Design review of an antibody Fv against 7,8-dihydroneopterin aldolase

Target, 7,8-dihydroneopterin aldolase from Flavobacteriales: MGLIKIEGIKLYAYHGHLPEEAVLGGHFLINVYVNAMTDLVEKSDELEDTVDYVKIIEIVKEQMAIRSNMIEQPAARIADKILQLAHVLNVTVELEKLNVPINANFRKISVTVKKENK

Starting Fv, heavy and light variable domains: VH: EVQLVQSGAEVKKPGESLKISCKGSGYNVLQQWLGWVRQMPGKGLEWMGDILMLLMPITYSEKFKVQVTISADKSISTAYLQWSSLKASDTAMYYCARLIPWVVFEGWKQHSYWGQGTLVTVSS VL: DIVMTQTPLSLSVTPGQPASISCRSSQSLLGINGDTYLHWYLQKPGQSPQLLIYKASNRASGVPDRFSGSGSGTDFTLKISRVEAEDVGVYYCSQDAGLYDTFGQGTKVEIK

Structure prediction before any mutation:
Amino acid sequence: MGLIKIEGIKLYAYHGHLPEEAVLGGHFLINVYVNAMTDLVEKSDELEDTVDYVKIIEIVKEQMAIRSNMIEQPAARIADKILQLAHVLNVTVELEKLNVPINANFRKISVTVKKENK
Amino acid sequence: EVQLVQSGAEVKKPGESLKISCKGSGYNVLQQWLGWVRQMPGKGLEWMGDILMLLMPITYSEKFKVQVTISADKSISTAYLQWSSLKASDTAMYYCARLIPWVVFEGWKQHSYWGQGTLVTVSS
Amino acid sequence: DIVMTQTPLSLSVTPGQPASISCRSSQSLLGINGDTYLHWYLQKPGQSPQLLIYKASNRASGVPDRFSGSGSGTDFTLKISRVEAEDVGVYYCSQDAGLYDTFGQGTKVEIK
């Protein structure tokens, strides 16, 4: 079992409840942390024996393209979809909205969603 | 092991186009953000932008986004940096690099990978 | 863009003596996960840069323990406990805390 960190997924999207956010969009930074069954990959170096990073990136891209008023919603959808992947035990999604049009100098409007398989 | 091999030095005139390349090899090269870094003669390092070859998202520095085009051909694991019209001020060394890995296993030490650089000289 | 400011811009060091390089960022480099997105690179004469320190204090693969990084928030330091001839080159701090990476101006380290 091991922790896999996927940091710095950079996307442009249209989340937020302000009208200008829905029209102009904004920049988002996503980090994904996965605890997964990794013993076979550490010995075999085979992609099929671990979490598929390409699918995680695709999930993030797809879910961020579905606009929401609250950034917790795409973060939760990303977490739910990643939990369905093979070898995943739990997932943490950190979603940060950059350049928020509130007090201009804050870039740390963010949400963290943690989910696990039971 | 990741290796980044860049195309050879270029001597060009202002107004000419140019496309330089960075060929990656090794496990997971398509799944890495490959960046372009400029170093003008006697100057420091400047990040220009990066690309994730597998899914093709591209990020540009604000300074460079109207000056260059970043692209890739993932079938040959090659990223490109391209100018439509070179200027004398484009004379520099250009590196491709995987700076900090974005996918890591906890506890593993990190390292960076850099191409050998492509010297571009633009003079009338 | 996050501006990275290094001091000094140049250093002459007697072999075996310590050296210290400062880097200041215009914004905090602390991520929401608690990591600090500050890195140090060394470019030896005629070579491509190489990673020296990542996330403020972690030595990259193959980097000797005479190199150490410290600091948090906006103020960071690279220390070389005993400078050797092979440590000559230009040292850069960098950040990847946001969408855009930026480098400091560089600190040239020479042996006197």
């Amino acid at each position: 079992m091991g922790l896999i960190k996927i940091e710095g997924i950079k996307l442009y999207a249209y989340h937020g409840h302000l009208p200008e956010e829905a029209v102009l969009g904004g920049h988002f930074l996503i980090n994904v942390y996965v605890n997964a069954m990794t013993d076979l990959v550490e010995k075999s170096d085979e992609l099929e024996d671990t979490v598929d990073y390409v699918k995680i990136i695709e999930i993030v891209k797809e879910q961020m393209a579905i606009r929401s008023n609250m950034i917790e919603q795409p973060a939760a959808r990303i977490a739910d979809k990643i939990l369905q992947l093979a070898h995943v035990l739990n997932v943490t999604v950190e979603l940060e909205k950059l350049n928020v049009p509130i007090n201009a100098n804050f870039r740390k409007i963010s949400v963290t969603v943690k989910k696990e398989n039971k | 092991e990741v290796q980044l091999v860049q195309s050879g030095a270029e001597v060009k005139k202002p107004g000419e186009s140019l496309k330089i390349s960075c060929k990656g090899s090794g496990y997971n090269v398509l799944q890495q953000w490959l960046g372009w870094v400029r170093q003008m003669p006697g100057k420091g390092l400047e990040w220009m932008g990066d690309i994730l070859m597998l899914l093709m998202p591209i990020t540009y520095s604000e300074k460079f986004k109207v000056q260059v085009t970043i692209s890739a051909d993932k079938s040959i694991s090659t990223a490109y940096l391209q100018w439509s019209s070179l200027k004398a001020s484009d004379t520099a060394m250009y590196y491709c690099a995987r700076l900090i890995p974005w996918v890591v296993f906890e506890g593993w030490k990190q390292h960076s990978y850099w191409g050998q650089g492509t010297l571009v000289t633009v003079s009338s | 863009d996050i501006v990275m400011t290094q001091t000094p811009l140049s250093l002459s060091v007697t072999p075996g003596q310590p050296a210290s390089i400062s880097c200041r960022s215009s914004q905090s480099l602390l991520g929401i996960n608690g990591d600090t997105y500050l890195h140090w690179y060394l470019q030896k004469p005629g070579q491509s840069p190489q990673l020296l320190i990542y996330k403020a204090s972690n030595r990259a693969s193959g980097v000797p323990d005479r190199f150490s990084g410290s600091g948090s928030g906006t103020d960071f330091t690279l220390k070389i406990s005993r400078v050797e001839a092979e440590d000559v080159g230009v040292y850069y701090c960098s950040q990847d805390a946001g969408l855009y990476d930026t480098f400091g101006q560089g600190t040239k380290v020479e042996i006197k």

Binder residues carry the prefix H: or L:, target residues have none, and numbering is sequential along each chain. All structures and binding outcomes here came from computation, and none was measured in an experiment.

In the starting model, CDR-H3 ran alongside a target strand, pairing with the backbone of Leu3, Lys5 and Glu7. CDR-H1 and CDR-H2 covered a helical patch of Tyr53, Val54 and Ile57, and H:Asp50 formed a salt bridge with Lys10. The light chain surrounded Glu7 with polar groups and reached across the strands to His27, Glu94 and Leu98. Each mutant was made from, and compared with, the best design so far, called the incumbent.

1. H:W102K strengthened the modelled interaction and became the incumbent. In CDR-H3, the tryptophan had rested against Ile6, Ile9 and Ile57. Lysine kept the backbone hydrogen bond to Glu7, but gave up those hydrophobic contacts and brought a positive charge near Lys10. Elsewhere, H:Thr59 met Lys10 and L:Leu99 left Leu98. These contacts did not readily explain the gain, although the indole may have been too bulky for this position.

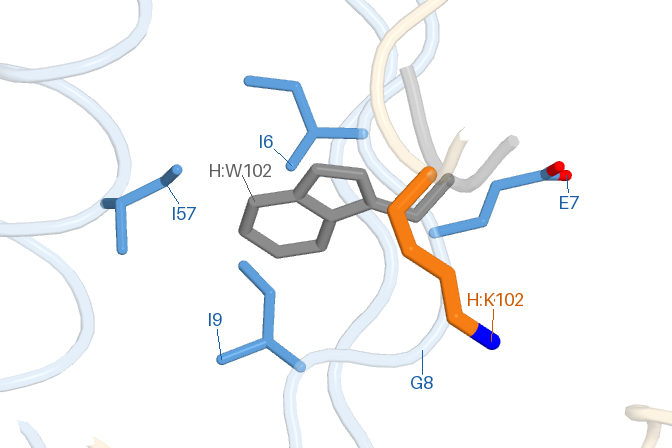
H:W102K near Ile6, Glu7, Ile9 and Ile57, with the old side chain gray, the new one orange and target residues blue. Only one of the repeated predictions is pictured each time, with dashes for its possible hydrogen bonds; the description keeps to bonds found in a majority of the models.

2. The CDR-H1 mutant carrying H:Q31I and H:W33Y was predicted to bind more tightly, and both edits were kept. Isoleucine gave up the glutamine's hydrogen bond to Tyr53, but stayed against Tyr53 and Val54 and added Ile57. H:Trp33 had leaned on Ile57 in the incumbent, whereas H:Tyr33 lay along Lys10 and hydrogen-bonded to the backbone of Gly8 and Lys10. Better nonpolar coverage of the helix and new bonds to the strand could each have helped, but their shares were not separated.

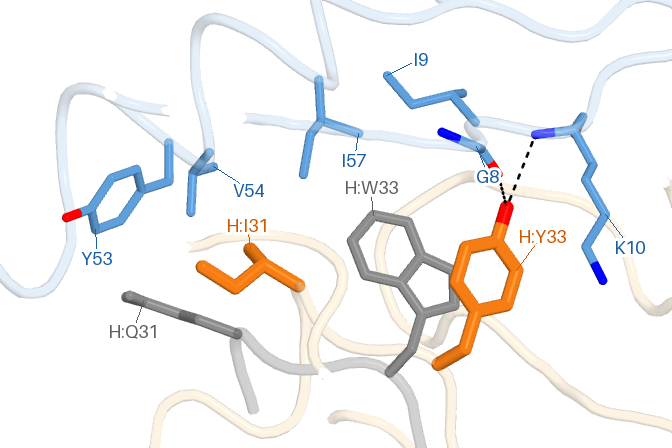
H:Q31I and H:W33Y with Gly8, Lys10, Tyr53, Val54 and Ile57.

3. H:L54I with L:G98L left predicted binding about the same, so the incumbent stayed. In CDR-H2, isoleucine touched Val54 and Ile57 just as leucine had, as might be expected of its isomer. The new CDR-L3 leucine reached the target's Leu98, where glycine had only grazed Lys10 and Leu29, but the added contact brought no net benefit in this pairing.

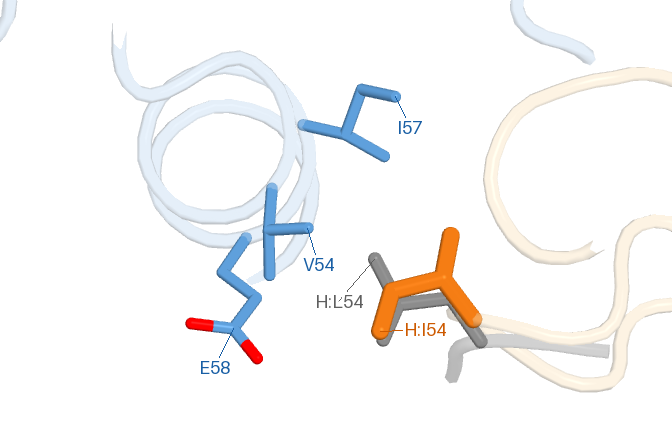
H:L54I beside Val54, Ile57 and Glu58.

4. H:I31Y and H:T59D together gave a mutant expected to be a weaker binder, and it was set aside. H:Tyr31 retained Tyr53 and Val54 but lost Ile57, while H:Asp59 turned a faint CDR-H2 contact with Lys10 into a salt bridge. The bond from H:Tyr33 to Gly8 and the bridge from L:Asp35 to Lys5 also disappeared. The aromatic ring may have fitted the helix less well than isoleucine, though either edit could have been responsible.

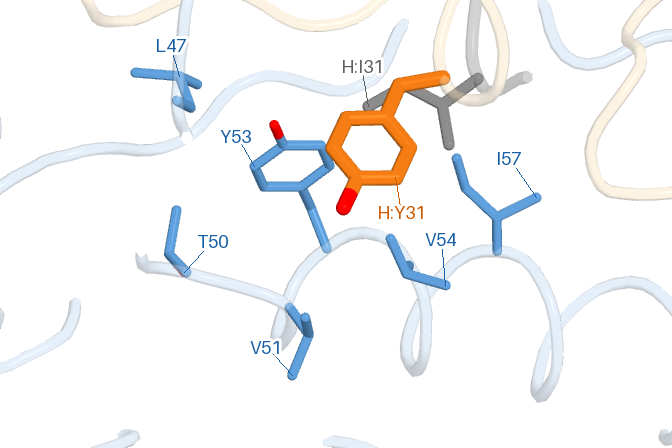
H:I31Y among Leu47, Tyr53, Val54 and Ile57.

5. With H:V104T, the modelled interaction got stronger, and this mutant took over as the incumbent. Both residues paired with the backbone of Lys5, but threonine dropped valine's packing against that residue. Nearby in CDR-H3, H:Phe105 gained Leu47 and H:Glu106 stopped resting against Lys5. Threonine has nearly the shape of valine, so its hydroxyl may simply have suited the charged surroundings better than a methyl group.

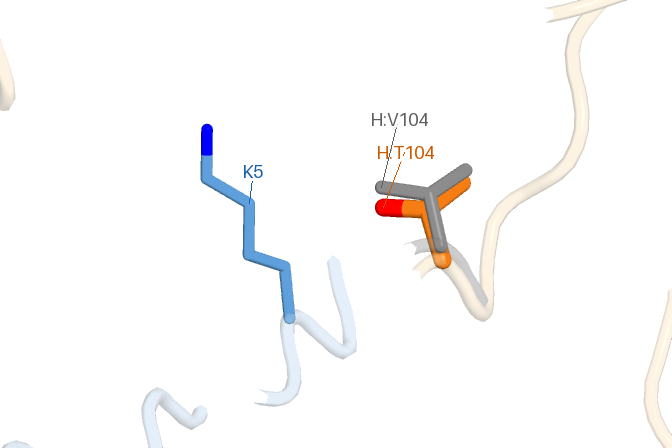
H:V104T next to Lys5.

6. H:Y33M made no appreciable difference to predicted binding and was not adopted. Methionine still lay against Lys10 but lacked the tyrosine's hydrogen bond to its backbone, and H:Trp108 picked up Val41. A flexible nonpolar side chain apparently served about as well here, perhaps by following the aliphatic stem of the lysine.

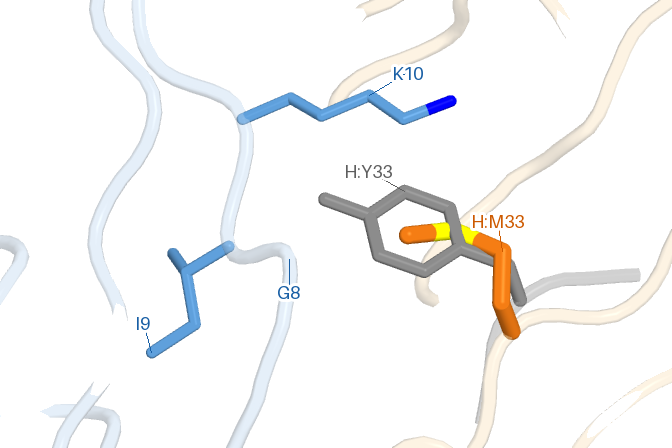
H:Y33M beside Gly8, Ile9 and Lys10.

7. The mutant combining L:I32S and L:G98N was predicted to bind more weakly and was dropped. In CDR-L1, isoleucine had spanned Glu94 and Glu96, whereas serine offered only a hydrogen bond to Glu94. L:Asn98 found no lasting partner, and H:Phe105 lost Leu47. A small polar group may have been a poor exchange for isoleucine's surface coverage, but a cost from replacing the flexible glycine could not be excluded.

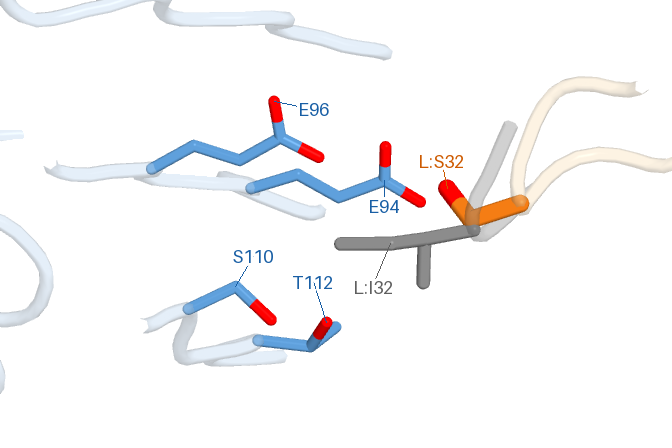
L:I32S with Glu94, Glu96, Ser110 and Thr112.

8. H:Y33F weakened the modelled interaction, so tyrosine remained. Removing the hydroxyl preserved contact with Lys10 but abolished the hydrogen bond to its backbone, while H:Glu106 settled back against Lys5. Methionine had lost the same bond without penalty, so that loss alone was an incomplete explanation. Possibly a rigid ring needed the hydroxyl to sit well beside the polar backbone, while a flexible chain could adjust.

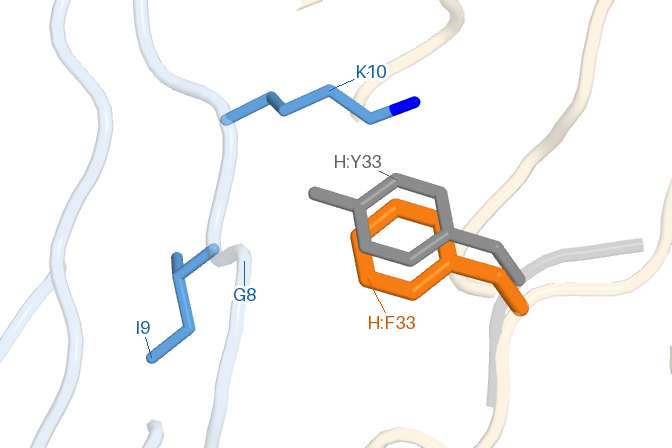
H:Y33F beside Gly8, Ile9 and Lys10.

9. Predicted binding held roughly level after H:L99E and H:T104S, and neither edit was carried forward. Neither leucine nor glutamate at H:99, at the base of CDR-H3, engaged the target consistently. Serine preserved the backbone pairing with Lys5, while H:Glu106 added packing against Lys5 and L:Ile32 reached Ser110. The result suggested that a small hydroxyl-bearing residue sufficed at H:104, even without threonine's methyl group.

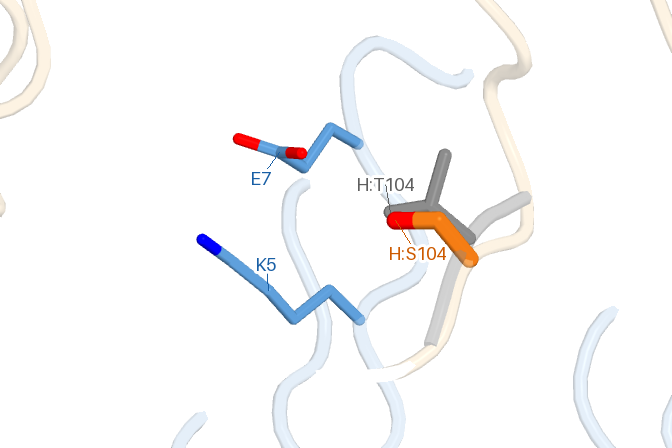
H:T104S near Lys5 and Glu7.

10. The H:F105W mutant was expected to bind about as well as the incumbent, which was retained. Phenylalanine had touched Gly2, Leu3, Ile4 and Leu47. Tryptophan kept Ile4 and exchanged the rest for Leu40 and Tyr53, also hydrogen-bonding to the latter. This largely hydrophobic region seemed to have room for a bigger ring without rewarding it.

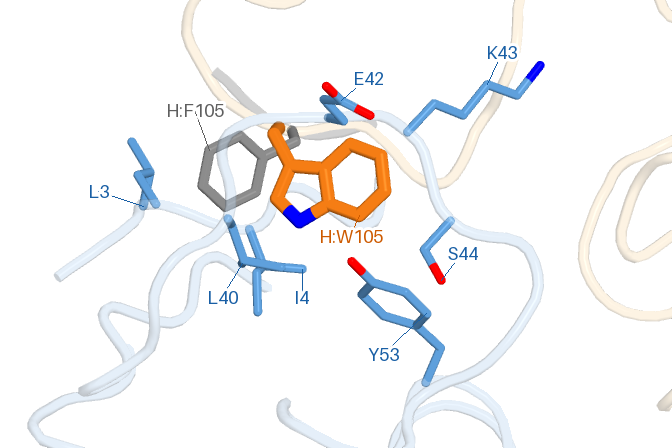
H:F105W among Leu3, Ile4, Leu40 and Tyr53.

11. H:L54R plus H:T104N made the modelled interaction weaker, and the incumbent stood. Arginine stayed on Val54 and formed a salt bridge with Glu58, but lost the leucine's contact with Ile57. Asparagine maintained the backbone bond to Lys5. Reduced hydrophobic coverage of the helix was a plausible cause, as was asparagine's lower preference for strand conformations, and this mutant could not distinguish them.

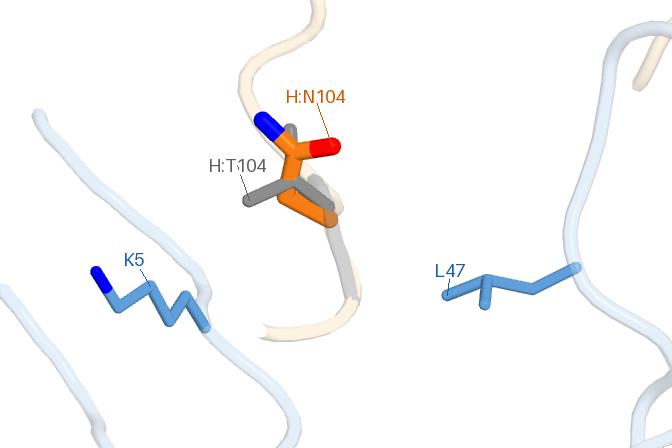
H:T104N with Lys5 and Leu47.

12. H:F105L and L:I32L together left predicted affinity essentially unchanged and were not kept. H:Leu105 held Ile4 and Leu47 and traded Gly2 and Leu3 for Leu40, while L:Leu32 covered Glu94 and Glu96 as isoleucine had. H:Trp108 shifted from Leu47 to Val41. Hydrophobic bulk therefore appeared to matter more than exact shape at both edited positions.

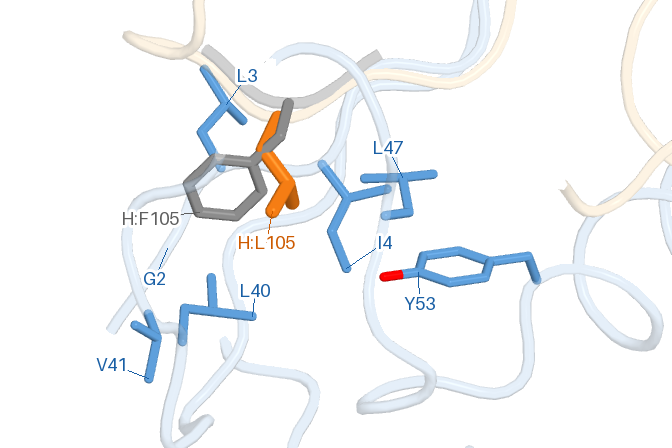
H:F105L among Gly2, Leu3, Ile4, Leu40 and Leu47.

13. H:T59Q was predicted to bind more weakly and was discarded. Glutamine lay against Lys10, which threonine had only brushed, and H:Phe105 lost Leu47 in another part of the interface. The local contacts offered no clear cause. As in the mutant carrying H:T59D, closer engagement of Lys10 from this position came with a poorer result.

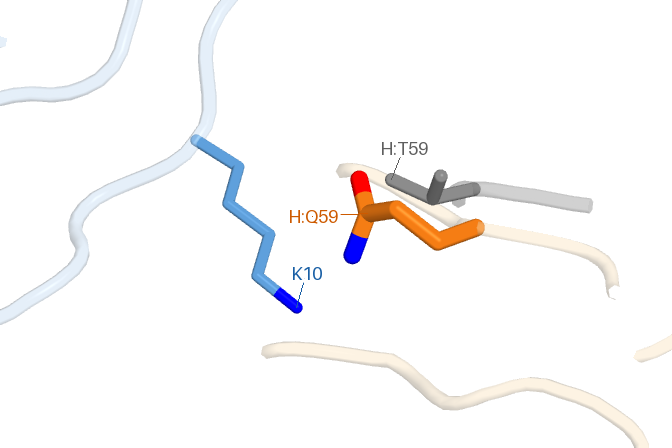
H:T59Q next to Lys10.

14. Combining H:T104V with L:L99D gave a mutant expected to be a far weaker binder, and the incumbent was kept. In CDR-L3, aspartate retained the backbone hydrogen bond to Lys10 and contact with Lys10 and Leu98, but lost His27 and Leu29. H:Val104 again rested against Lys5, and H:Trp108 left Leu47. Undoing the earlier threonine edit probably cost something, but the size of the drop suggested a further penalty for placing a carboxylate against a largely nonpolar patch.

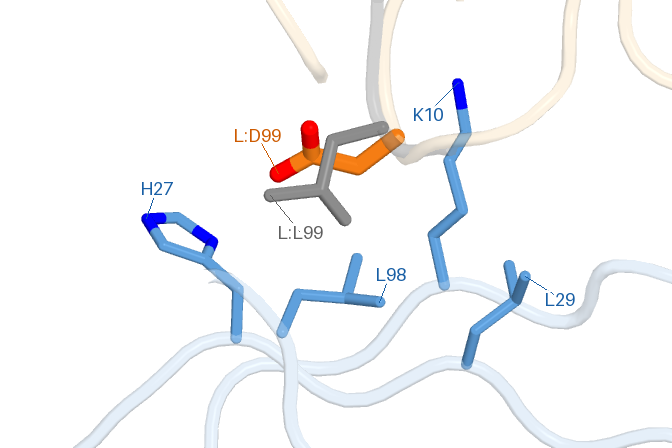
L:L99D with Lys10, His27, Leu29 and Leu98.

15. H:P57T with H:K102V was predicted to bind more tightly and became the incumbent. H:Val102 kept the backbone bond to Glu7 and exchanged the lysine's packing against that residue for contact with Ile6. In CDR-H2, H:Thr57 only skimmed Lys10 and Leu11, much as proline had skimmed Lys10. The bridge from L:Asp35 to Lys5 was lost. A compact, strand-favoring valine offered the more visible explanation, though removing the proline could also have helped.

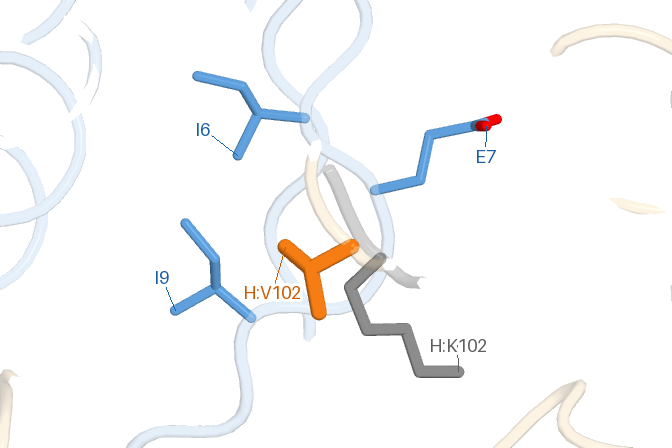
H:K102V beside Ile6, Glu7 and Ile9.

The best design overall was mutant 15, which carried H:Q31I, H:W33Y, H:P57T, H:W102V and H:V104T relative to the start, with the light chain unchanged. It was predicted to bind far more tightly than the starting Fv, and its interface was modelled with confidence.

Final Fv: VH: EVQLVQSGAEVKKPGESLKISCKGSGYNVLIQYLGWVRQMPGKGLEWMGDILMLLMTITYSEKFKVQVTISADKSISTAYLQWSSLKASDTAMYYCARLIPVVTFEGWKQHSYWGQGTLVTVSS VL: DIVMTQTPLSLSVTPGQPASISCRSSQSLLGINGDTYLHWYLQKPGQSPQLLIYKASNRASGVPDRFSGSGSGTDFTLKISRVEAEDVGVYYCSQDAGLYDTFGQGTKVEIK

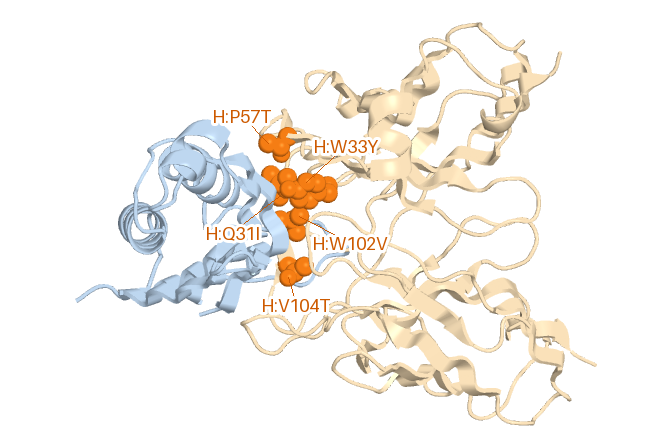
The whole final complex, with the target pale blue, the binder pale orange and side chains that differ from the start as orange spheres.

The predictions favored a binder that paired CDR-H3 with the backbone of Leu3, Lys5 and Glu7. Along that stretch, the best combination had compact valines at H:102 and H:103 against Ile6, a small hydroxyl-bearing residue at H:104, and a sizeable hydrophobic residue, aromatic or aliphatic, at H:105 near Ile4. On the helix, the models preferred aliphatic side chains at H:31 and H:54 that reached Ile57. Around Lys10 they favored tyrosine or methionine at H:33, and leucine at L:99 extending to His27 and Leu29. Isoleucine or leucine served at L:32. The salt bridges from H:Asp50 to Lys10, H:Glu106 to Lys5 and L:Lys55 to Glu7 appeared in both the starting and final models, but were never tested by an edit.

Single edits argued against tryptophan at H:102, valine at H:104, phenylalanine at H:33 and glutamine at H:59. Paired edits argued, less directly, against trading nonpolar coverage for polar or charged groups at H:54, L:32 and especially L:99. Mutants that gained a salt bridge while losing contact with Ile57 at H:31 or H:54 were predicted to bind more weakly.